# Reading a Thioesterase Surface Through a Binder's Side Chains

The target is a thioesterase domain-containing protein from Rothia.

Target sequence: MTDSCLELSPTVIAELTAHGVPEKLHPLFPHGLGGLIPAMGIRLSELSAERAVATMPVAPNTQPAGLLHGGASVVLAETLGSLASGVHGGVERMAVGVDVNATHLRPATAGYVTAVCTAVKLGRTVCVHTIEITDEAGRGVCSARITNMLIPRTAR

Starting binder sequence: GSLKEFVKEMLEEIKEYVEEDEDDDDFDDEEFDLAEKMLDKLKDYIEFMAENGNPDAEEAQQYFQKEFEAFMKELKEKKKKKQ

Here is the predicted structure of the unmutated complex.
């Protein structure tokens, strides 16, 4: 069930603020950011329909050999594309994922990766974003593309 | 907005995504596959709305089915001509 109520709970406001979501965008996320963003340590520094930027630490997101899990990179890409699409959809439409494609370029072993999400298409019902994830030296770790469909919110 | 109006809007935008201009040189397998996935998602959405009692669902489903079959036939013909 989608809730488009303009009055946000203090818990949701605290979550959005703690993860760097601009106050003007808070009404677009009435249920917060979900469980994965905080669990994986993802922190936003920019969020708009056209562009989103976030960091994610390697350490809590490793695969058995101690490298950043390739799936964690995919979650980061999915997250930024979905949030950016949600901003574009505004209060009238919500983003639902259609397809995500990722190419893993380089392992990351420590510190943080940075993801930059850039819009390719911002339509009325379709959004396409690319996401480039780099290590602290600026080297490519993962390159992704995500497509979201914008459907009407059921709760207004 | 009625459900049929949303379905029409979505189909038009999917068509615009895969039919960029009079010259089809930019159409490739990834765009074709993505268009099919978007159509499948739209179909699932219409079915969900029908199961939840949306009064426009039958009309929207009939409109979607008619347009979907024609559109998929067109896409497959374009893919074959690129070979």
């Amino acid at each position: 069930m989608t809730d488009s109520c303009l009055e946000l709970s203090p818990t949701v406001i605290a979550e959005l603020t703690a993860h760097g979501v601009p106050e003007k965008l808070h009404p677009l996320f009435p249920h917060g950011l979900g469980g994965l963003i905080p669990a994986m340590g993802i922190r936003l520094s920019e969020l708009s329909a056209e562009r989103a930027v976030a960091t994610m630490p390697v350490a809590p997101n490793t695969q058995p050999a101690g490298l950043l899990h390739g799936g964690a990179s995919v979650v980061l890409a999915e997250t930024l594309g979905s949030l950016a699409s949600g901003v574009h959809g505004g209060v009238e439409r919500m983003a639902v994922g259609v397809d995500v494609n990722a190419t893993h370029l380089r392992p990351a072993t420590a510190g943080y990766v940075t993801a930059v999400c850039t819009a390719v298409k911002l339509g009325r019902t379709v959004c396409v974003h690319t996401i480039e994830i780099t290590d602290e030296a600026g080297r490519g770790v993962c390159s992704a593309r995500i497509t979201n469909m914008l459907i009407p919110r059921t709760a207004r | 907005g009625s459900l049929k109006e949303f379905v029409k809007e979505m189909l038009e935008e999917i068509k615009e995504y895969v039919e960029e201009d009079e010259d089809d040189d930019d159409f490739d397998d990834e765009e074709f596959d993505l268009a099919e996935k978007m159509l499948d998602k739209l179909k699932d959405y219409i079915e969900f709305m029908a199961e939840n009692g949306n009064p426009d669902a039958e009309e929207a489903q009939q409109y979607f089915q008619k347009e979907f079959e024609a559109f998929m036939k067109e896409l497959k013909e374009k893919k074959k001509k690129k070979q």

Every structure and every binding effect discussed here comes from computation; none was measured.

## Step 1: F6E + E30Q + K41I

What happens when F6, on the binder's first helix, becomes glutamate, while on the second helix E30 becomes glutamine and K41 becomes isoleucine?

Prediction: the changed design is expected to be a stronger binder than the starting design, so all three changes are carried forward. Binder F6 packs against target R93, I151 and P152; E6 keeps only P152. Binder K41 hydrogen-bonds to the backbone of target G97 and lies against V98 and M149, whereas I41 rests on V96 and M149. Q30 makes only slight contact with D99 and N101. The whole binder also shifts, and M10 gains I151 and P152. A likely reason is that greasy I41 suits V96 and M149 better than a charged lysine does, though the three changes are not separated.

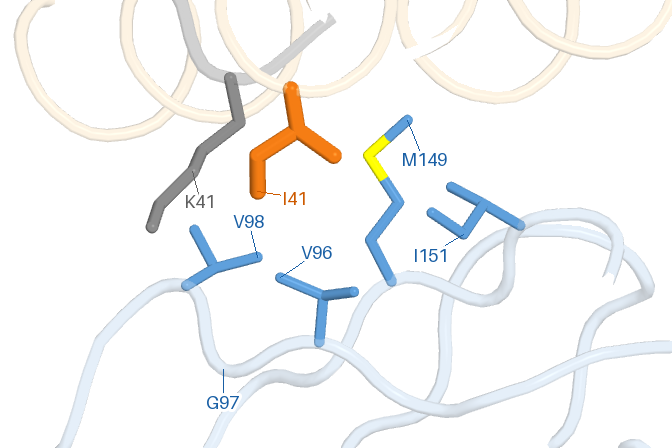
The K41I change, with the old side chain in gray, the new one in orange and target residues V96, G97, V98, M149 and I151 in blue. Dashes in these pictures mark polar contacts in a single prediction; a bond that most other predictions lack is treated as absent in the text.

## Step 2: M10H + I14N + Y45Q

Now take three contact positions, M10 and I14 on helix 1 and Y45 on helix 2. What if they become histidine, asparagine and glutamine?

Prediction: this variant is computed to be strongly unfavorable, and the parent stays as it was. In the parent, binder M10 covers target T125, I151 and P152, I14 meets M149, and Y45 sits against P152 and T154. For the variant, the model finds no placement reliable enough to read new contacts from. All three replacements are more polar than a mostly greasy patch is likely to favor, but the step cannot say which one costs most.

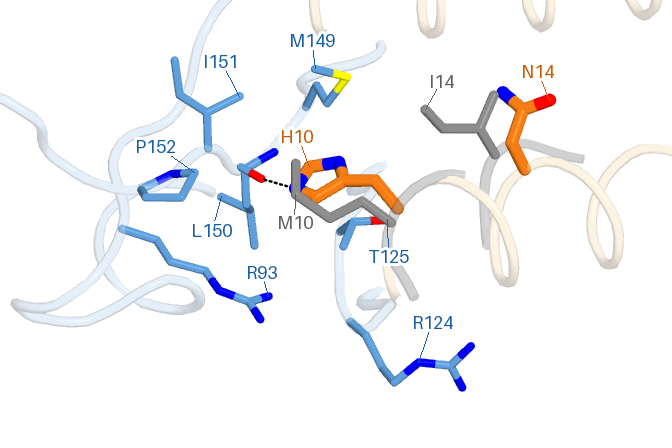
The M10H and I14N changes near target residues R93, R124, T125, M149, L150, I151 and P152.

## Step 3: I41L + L42F

Can the second helix trade one greasy side chain for another? Here I41 becomes leucine, and its neighbor L42 becomes phenylalanine.

Prediction: predicted affinity is much lower, and the parent is kept. Binder I41 packs against target V96 and M149, while L42 only grazes M149. The variant has no trustworthy modelled position, so its contacts remain unknown. Leucine is as greasy as isoleucine, so loss of greasiness cannot be the explanation; the extra bulk of F42 may be hard to fit. The contacts alone do not settle it.

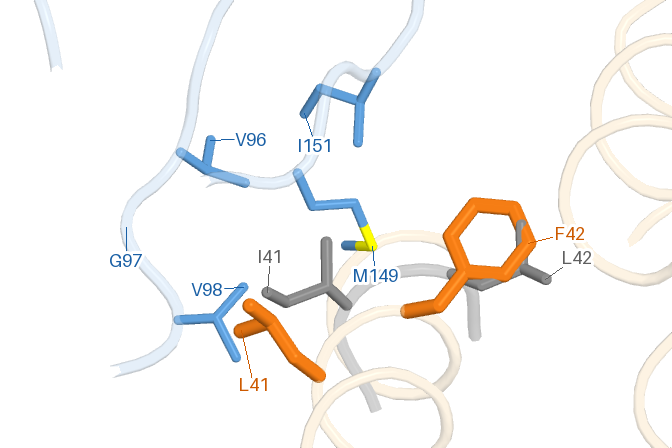
The I41L and L42F changes near target residues V96, G97, V98, M149 and I151.

## Step 4: E13S + Y17L

What if two side chains on helix 1 get smaller, with E13 becoming serine and Y17 becoming leucine?

Prediction: the pair comes out behind the parent, which remains in place. Binder E13 packs against target G123, R124 and T125, and its side chain hydrogen-bonds to T125 and to the backbone of R124 and T125. S13 keeps only packing on T125. Y17 spans K121, V126 and V128, but L17 reaches just V126. The contact between I14 and target M149 also goes. Smaller side chains plausibly cover less of the target here, and serine also gives up a negative charge beside R124.

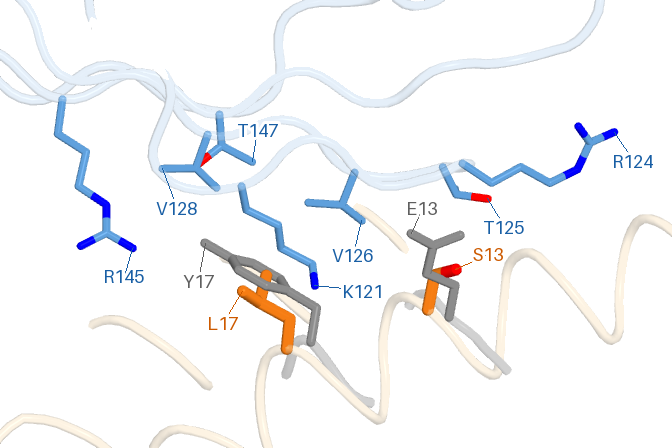
The E13S and Y17L changes near target residues K121, R124, T125, V126, V128, R145 and T147.

## Step 5: E6A + E20Q

Suppose helix 1 loses two negative charges: E6 becomes alanine and E20 becomes glutamine. Does the target notice?

Prediction: the variant is expected to be a weaker binder, and neither change is adopted. Binder E6 packs against target P152, and A6 has no steady contact at all. E20 lightly touches K121, a contact that Q20 does not hold. Since K121 is positively charged, removing a nearby negative charge may be part of the cost, but the loss at position 6 could matter just as much.

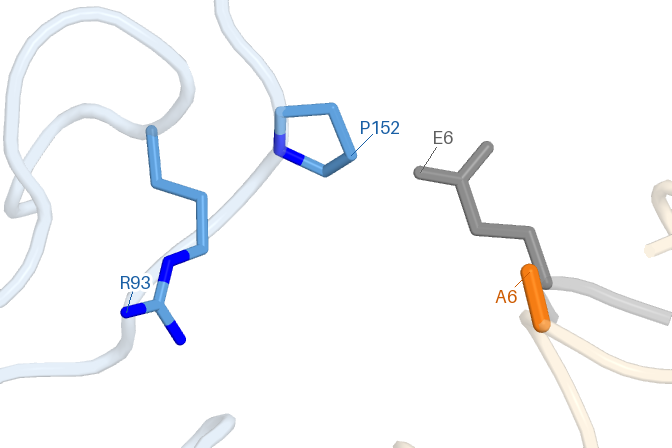
The E6A change near target residues R93 and P152.

## Step 6: E6G + M38Q

Position 6 changes again, this time to glycine, while M38 on helix 2 becomes glutamine. What should we expect?

Prediction: the combination is predicted to be highly deleterious, and the parent holds. Binder M38 packs against target V98, V126 and M149, three greasy residues, while E6 lies on P152. No dependable placement of the variant emerges, so what G6 and Q38 would touch is not known. A polar glutamine probably suits that greasy trio less well than methionine, though glycine at position 6 is changed at the same time.

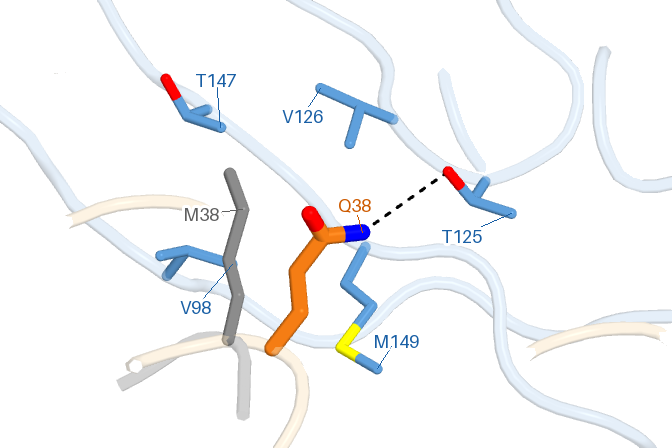
The M38Q change near target residues V98, T125, V126, T147 and M149.

## Step 7: E9Q + E13Y

How much do the acids on helix 1 matter? This step turns E9 into glutamine and E13 into tyrosine.

Prediction: a much weaker binder is expected, and the parent is unchanged. Binder E9 forms a salt bridge with target R124. E13 packs against G123, R124 and T125 and hydrogen-bonds through its side chain to T125 and to the backbone of R124 and T125. The model gives the variant no position it can vouch for. Both changes remove a negative charge near positively charged R124, which is a reasonable suspect, although tyrosine is also much larger than glutamate.

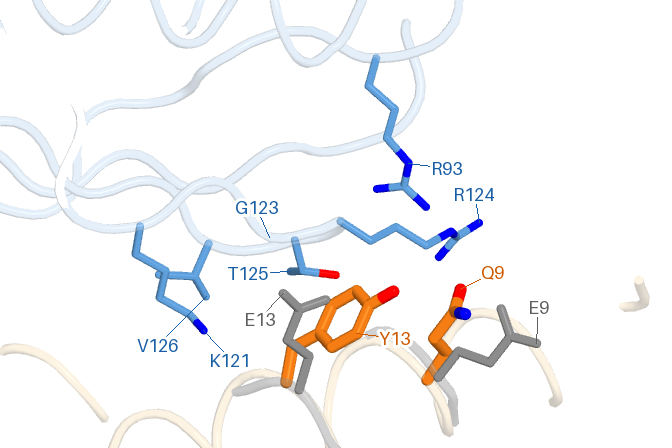
The E9Q and E13Y changes, laid onto the earlier design's pose, near target residues R93, K121, G123, R124, T125 and V126.

## Step 8: E13G + I14T + K37A

Consider three trims at once: E13 to glycine and I14 to threonine on helix 1, and K37 to alanine on helix 2. Can the binder spare them?

Prediction: the trimmed design falls far behind in the prediction, and none of its changes is kept. In the parent, binder E13 holds target R124 and T125 through packing and hydrogen bonds and also packs on G123. I14 rests on M149, and K37 on V98. Once more the variant's position is too uncertain to interpret. All three new side chains are smaller, so lost contact surface is a likely reason, without showing which position matters most.

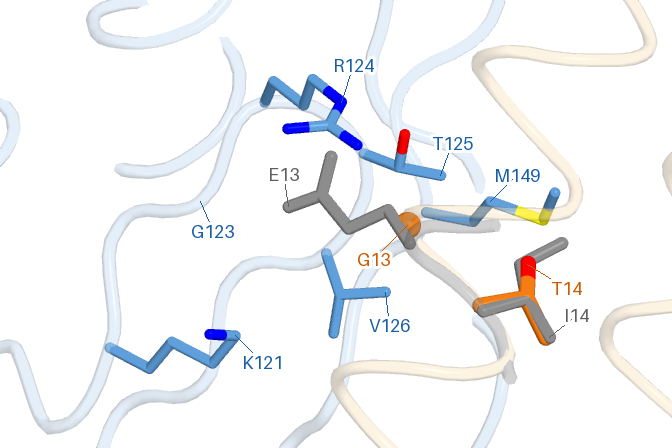
The E13G and I14T changes near target residues K121, G123, R124, T125, V126 and M149.

## Step 9: E13F + L42F

And if phenylalanine goes in twice, replacing E13 on helix 1 and L42 on helix 2?

Prediction: this is computed to be very unfavorable, and the parent survives. Binder E13 makes its packing and hydrogen bonds with target R124 and T125 and packs on G123; L42 brushes M149. The variant's pose cannot be relied on. Phenylalanine can neither carry glutamate's charge nor make its side-chain hydrogen bonds, which may explain part of the fall. L42F also appears in step 3, with a similarly large predicted loss, so it remains a suspect too.

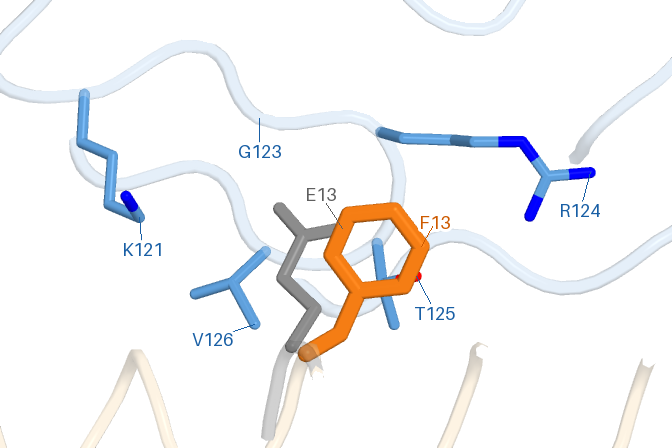
The E13F change, laid onto the earlier design's pose, near target residues K121, G123, R124, T125 and V126.

## Step 10: Y17F + Y45F

What does a tyrosine hydroxyl contribute? Y17 on helix 1 and Y45 on helix 2 both become phenylalanine, keeping the ring and dropping the hydroxyl.

Prediction: the change is predicted to be beneficial, and both phenylalanines join the parent. Binder F17 keeps all of Y17's packing, on target K121, V126 and V128. F45 still lies against P152 but gives up T154. Elsewhere, binder E6 gains a salt bridge with R124. The less polar rings may suit the greasy parts of these contacts better, although the pair was tried together and the new salt bridge may also help.

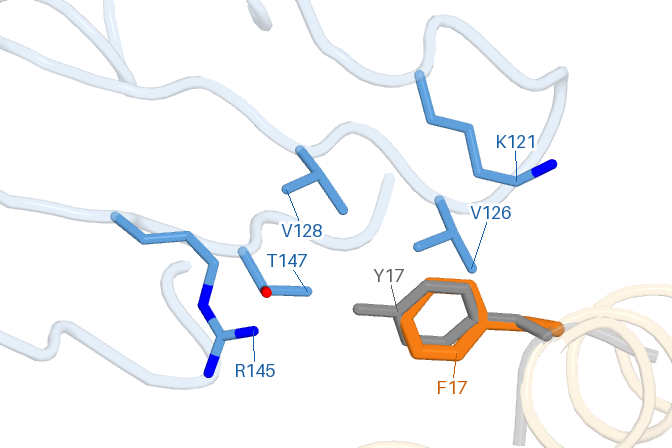
The Y17F change near target residues K121, V126, V128, R145 and T147.

## Step 11: K37T + F48S

On helix 2, K37 becomes threonine and F48 becomes serine. Is either original side chain needed?

Prediction: the outcome is about neutral, and the parent is retained. Threonine at position 37 still packs against target V98, as lysine does. Binder F48 rests on T154, while S48 has no steady contact. The F48 contact may therefore contribute little, but with two changes made together, a small gain and a small loss could also cancel.

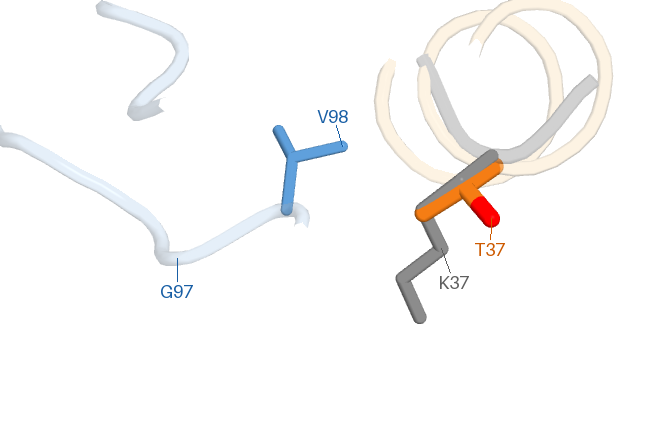
The K37T change near target residues G97 and V98.

## Step 12: E13D + L34Q

Can an acid be shortened, and a greasy residue be made polar? E13 on helix 1 becomes aspartate, and L34 on helix 2 becomes glutamine.

Prediction: this variant comes out ahead, and both changes are carried forward. In the parent, binder E13 has a salt bridge with target R124 and hydrogen bonds to T125 and its backbone. D13 keeps the salt bridge and the bond to T125 but not the one to the backbone. L34 packs against V98, D99 and T147; Q34 still packs on V98 and D99 and adds hydrogen bonds to D99 and T147. The salt bridge from E6 to R124 disappears, yet the prediction improves. The new hydrogen bonds from a polar side chain are a plausible reason, but the two changes are not tested apart.

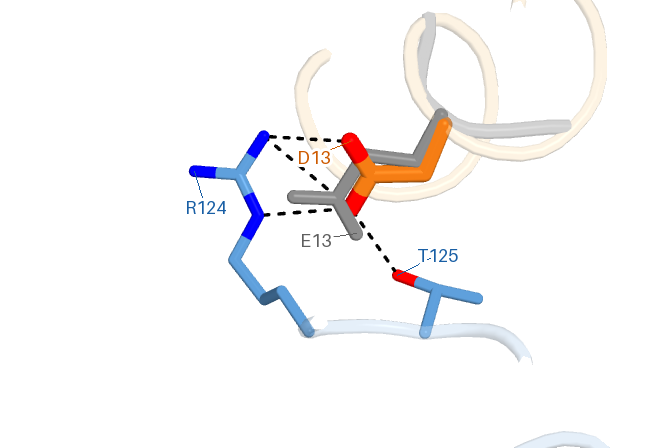
The E13D change near target residues R124 and T125.

## Step 13: M38A + N54L

Return to M38 on helix 2, now cut back to alanine, while N54 in a loop becomes leucine. How much rides on this?

Prediction: predicted affinity is far lower, and the parent is kept. Binder M38 packs against target V98, V126 and M149; A38 only skims V98 and M149. Position 54 has no steady target contact before or after. New contacts do appear, a salt bridge from binder E31 to R145 and packing of Q34 on T147, but they do not rescue the variant. Methionine's larger greasy side chain probably matters here.

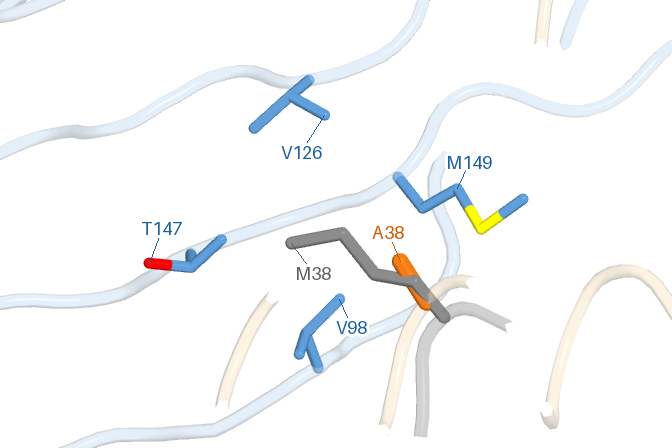
The M38A change near target residues V98, V126, T147 and M149.

## Step 14: D25E + Q34I + M38A

Does a greasy residue at position 34 make up for a smaller one at 38? On helix 2, Q34 becomes isoleucine and M38 alanine, while D25 in a loop becomes glutamate.

Prediction: the design is expected to bind much more weakly, and the parent stands. Binder I34 packs against target V98, D99 and T147 but loses Q34's hydrogen bonds to D99 and T147. A38 again has only faint contact with V98 and M149, and F17 loses V128. Position 25 has no steady contact in either form. The smaller side chain at 38 is a likely contributor, as in the previous step.

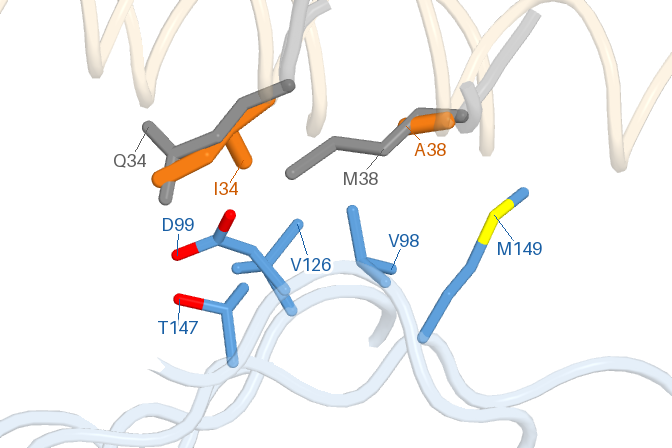
The Q34I and M38A changes near target residues V98, D99, V126, T147 and M149.

## Step 15: Q34I + M49Q + N54L

What if M38 is left alone? Q34 becomes isoleucine and M49 glutamine, both on helix 2, and loop residue N54 becomes leucine.

Prediction: the variant is computed to be unfavorable, though by less than the M38A designs, and the parent remains. Binder I34 still packs on target V98 and D99, but the hydrogen bonds from Q34 to D99 and T147 are gone. Positions 49 and 54 show no steady target contact before or after. Losing polar contacts at position 34 is thus the most visible reason, if not a proven one.

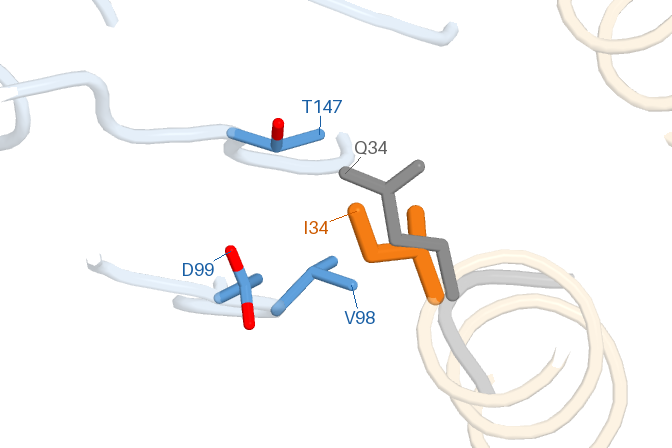
The Q34I change near target residues V98, D99 and T147.

## Step 16: E6R + I41F

Here E6 on helix 1 reverses its charge to arginine, and I41 on helix 2 grows into phenylalanine. Do more contacts mean a better binder?

Prediction: no; this pair is predicted to be strongly deleterious, and the parent is unchanged. Binder R6 packs on target P152, which E6 only lightly touches. F41 covers V96, G97, V98 and M149, where I41 covers V96 and M149. Only the packing of M10 on T125 is lost. Contact lists therefore do not explain the fall. One possibility is that a positive charge at position 6 is unwelcome on a surface that already offers R93 and R124.

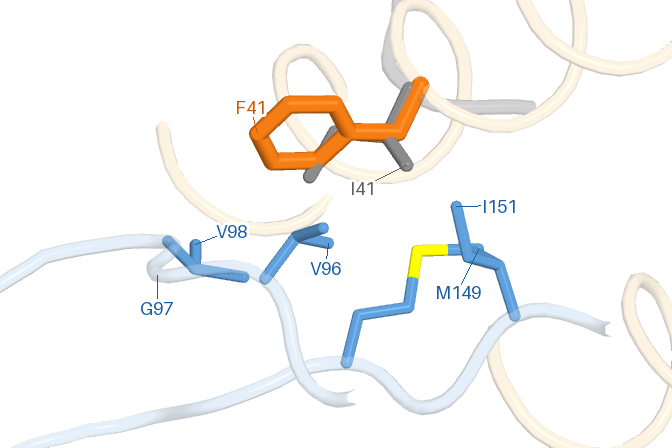
The I41F change near target residues V96, G97, V98, M149 and I151.

## Step 17: F27L + M49Q

What about F27 in a loop, changed to leucine, together with M49 on helix 2, changed to glutamine?

Prediction: the effect is close to nil, and the parent is retained. None of the four side chains, old or new, makes steady contact with the target. That fits the neutral outcome, since changes away from the interface often alter predicted binding little.

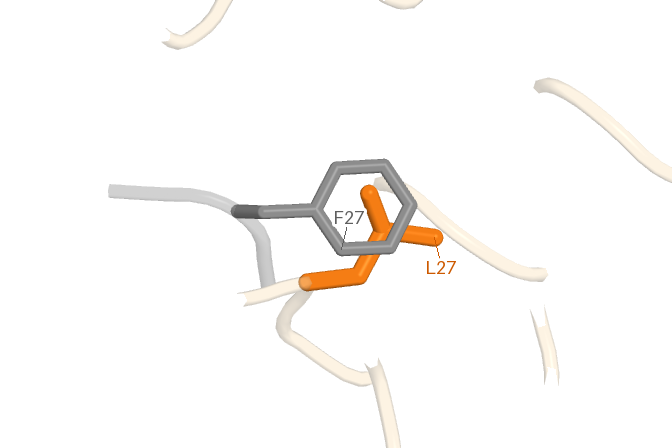
The F27L change, where no target residue is close enough to be drawn.

## Step 18: Q34I + M38A

With the other changes stripped away, what do Q34I and M38A do as a pair on helix 2?

Prediction: the pair is expected to be a far weaker binder, and the parent holds. Binder I34 packs on target D99 and T147, without Q34's hydrogen bonds to them or its packing on V98. A38 barely meets V98 and M149, and V126 is lost. The loss does not need the D25E change of step 14. Less greasy coverage at position 38 remains the likeliest reason.

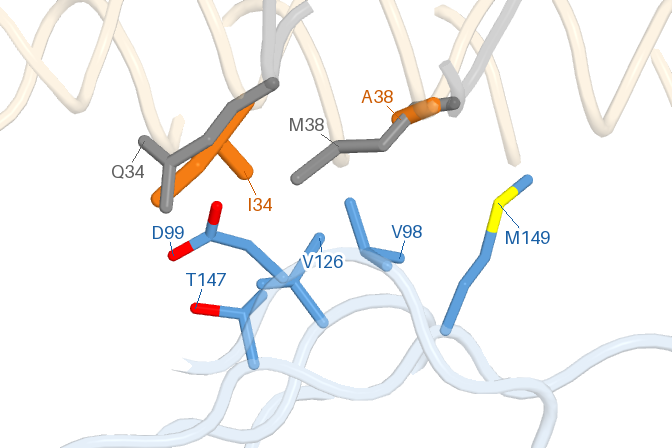
The Q34I and M38A changes near target residues V98, D99, V126, T147 and M149.

## Step 19: Q34I + M38A + M49Q

And if M49Q joins that same pair, does the picture change?

Prediction: it does not; predicted affinity is again far lower than the parent's, which stays in place. Binder I34 now packs only on target D99, and A38 faintly touches V98 and M149. Q49 makes slight contact with T154. F17 loses V128, and I41 loses V96. The small alanine at 38 again offers a plausible reason, and the light touch from Q49 does not make up for it.

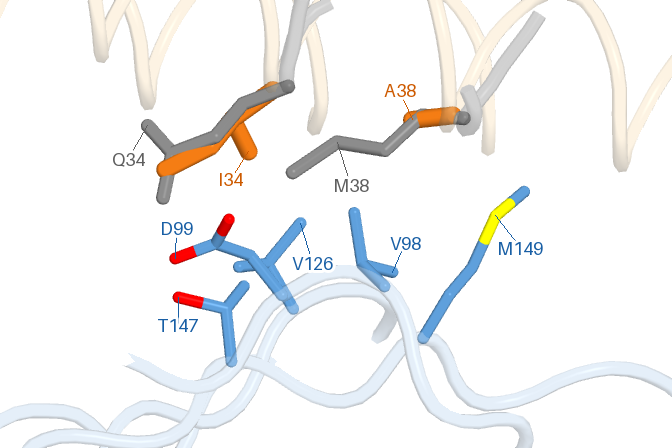
The Q34I and M38A changes near target residues V98, D99, V126, T147 and M149.

## The design that stands

The best design overall is the parent left by step 12. It carries F6E, E13D, Y17F, E30Q, L34Q, K41I and Y45F, and is predicted to be a much stronger binder than the starting design.

Final binder sequence: GSLKEEVKEMLEDIKEFVEEDEDDDDFDDQEFDQAEKMLDILKDFIEFMAENGNPDAEEAQQYFQKEFEAFMKELKEKKKKKQ

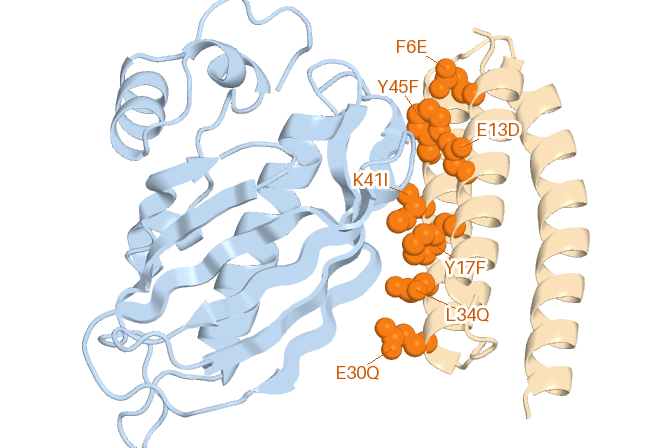
The whole final complex, with the target in pale blue, the binder in pale orange and the side chains that differ from the start as orange spheres.

## What this target wants from a binder

The predictions favor a greasy center with charged and polar contacts around it. M38 is the clearest case: all four designs with alanine there are much weaker in the prediction, as is the one with glutamine. A large, greasy side chain seems to be needed against target V98, V126 and M149. Nearby, isoleucine at 41 is favored, and leucine and phenylalanine both sit in designs predicted to be far weaker, though always beside another change. M10 and I14 also appear best left greasy, on similarly shared evidence.

At 17 and 45, phenylalanine is favored over tyrosine; leucine at 17 and glutamine at 45 appear only in designs that fall behind.

Near target R124, the predictions favor acids. At 13, aspartate belongs to the best design, while serine, glycine, tyrosine and phenylalanine all occur in designs predicted to be weaker. E9 keeps its salt bridge with R124, and E20 forms one with K121. At 6, glutamate is the favored choice so far, with alanine, glycine and arginine all in designs that lose ground.

At 34, glutamine can hydrogen-bond to target D99 and T147, and every design that swaps it for isoleucine comes out behind. Positions 37 and 48 look more tolerant, since K37T and F48S together are neutral.

What to avoid, then, is shrinking M38, putting polar groups into the greasy center, stripping acids from the side facing R124, and assuming that more contacts mean higher predicted affinity. Most changes were tried in company, so these lessons are leanings to test, not rules.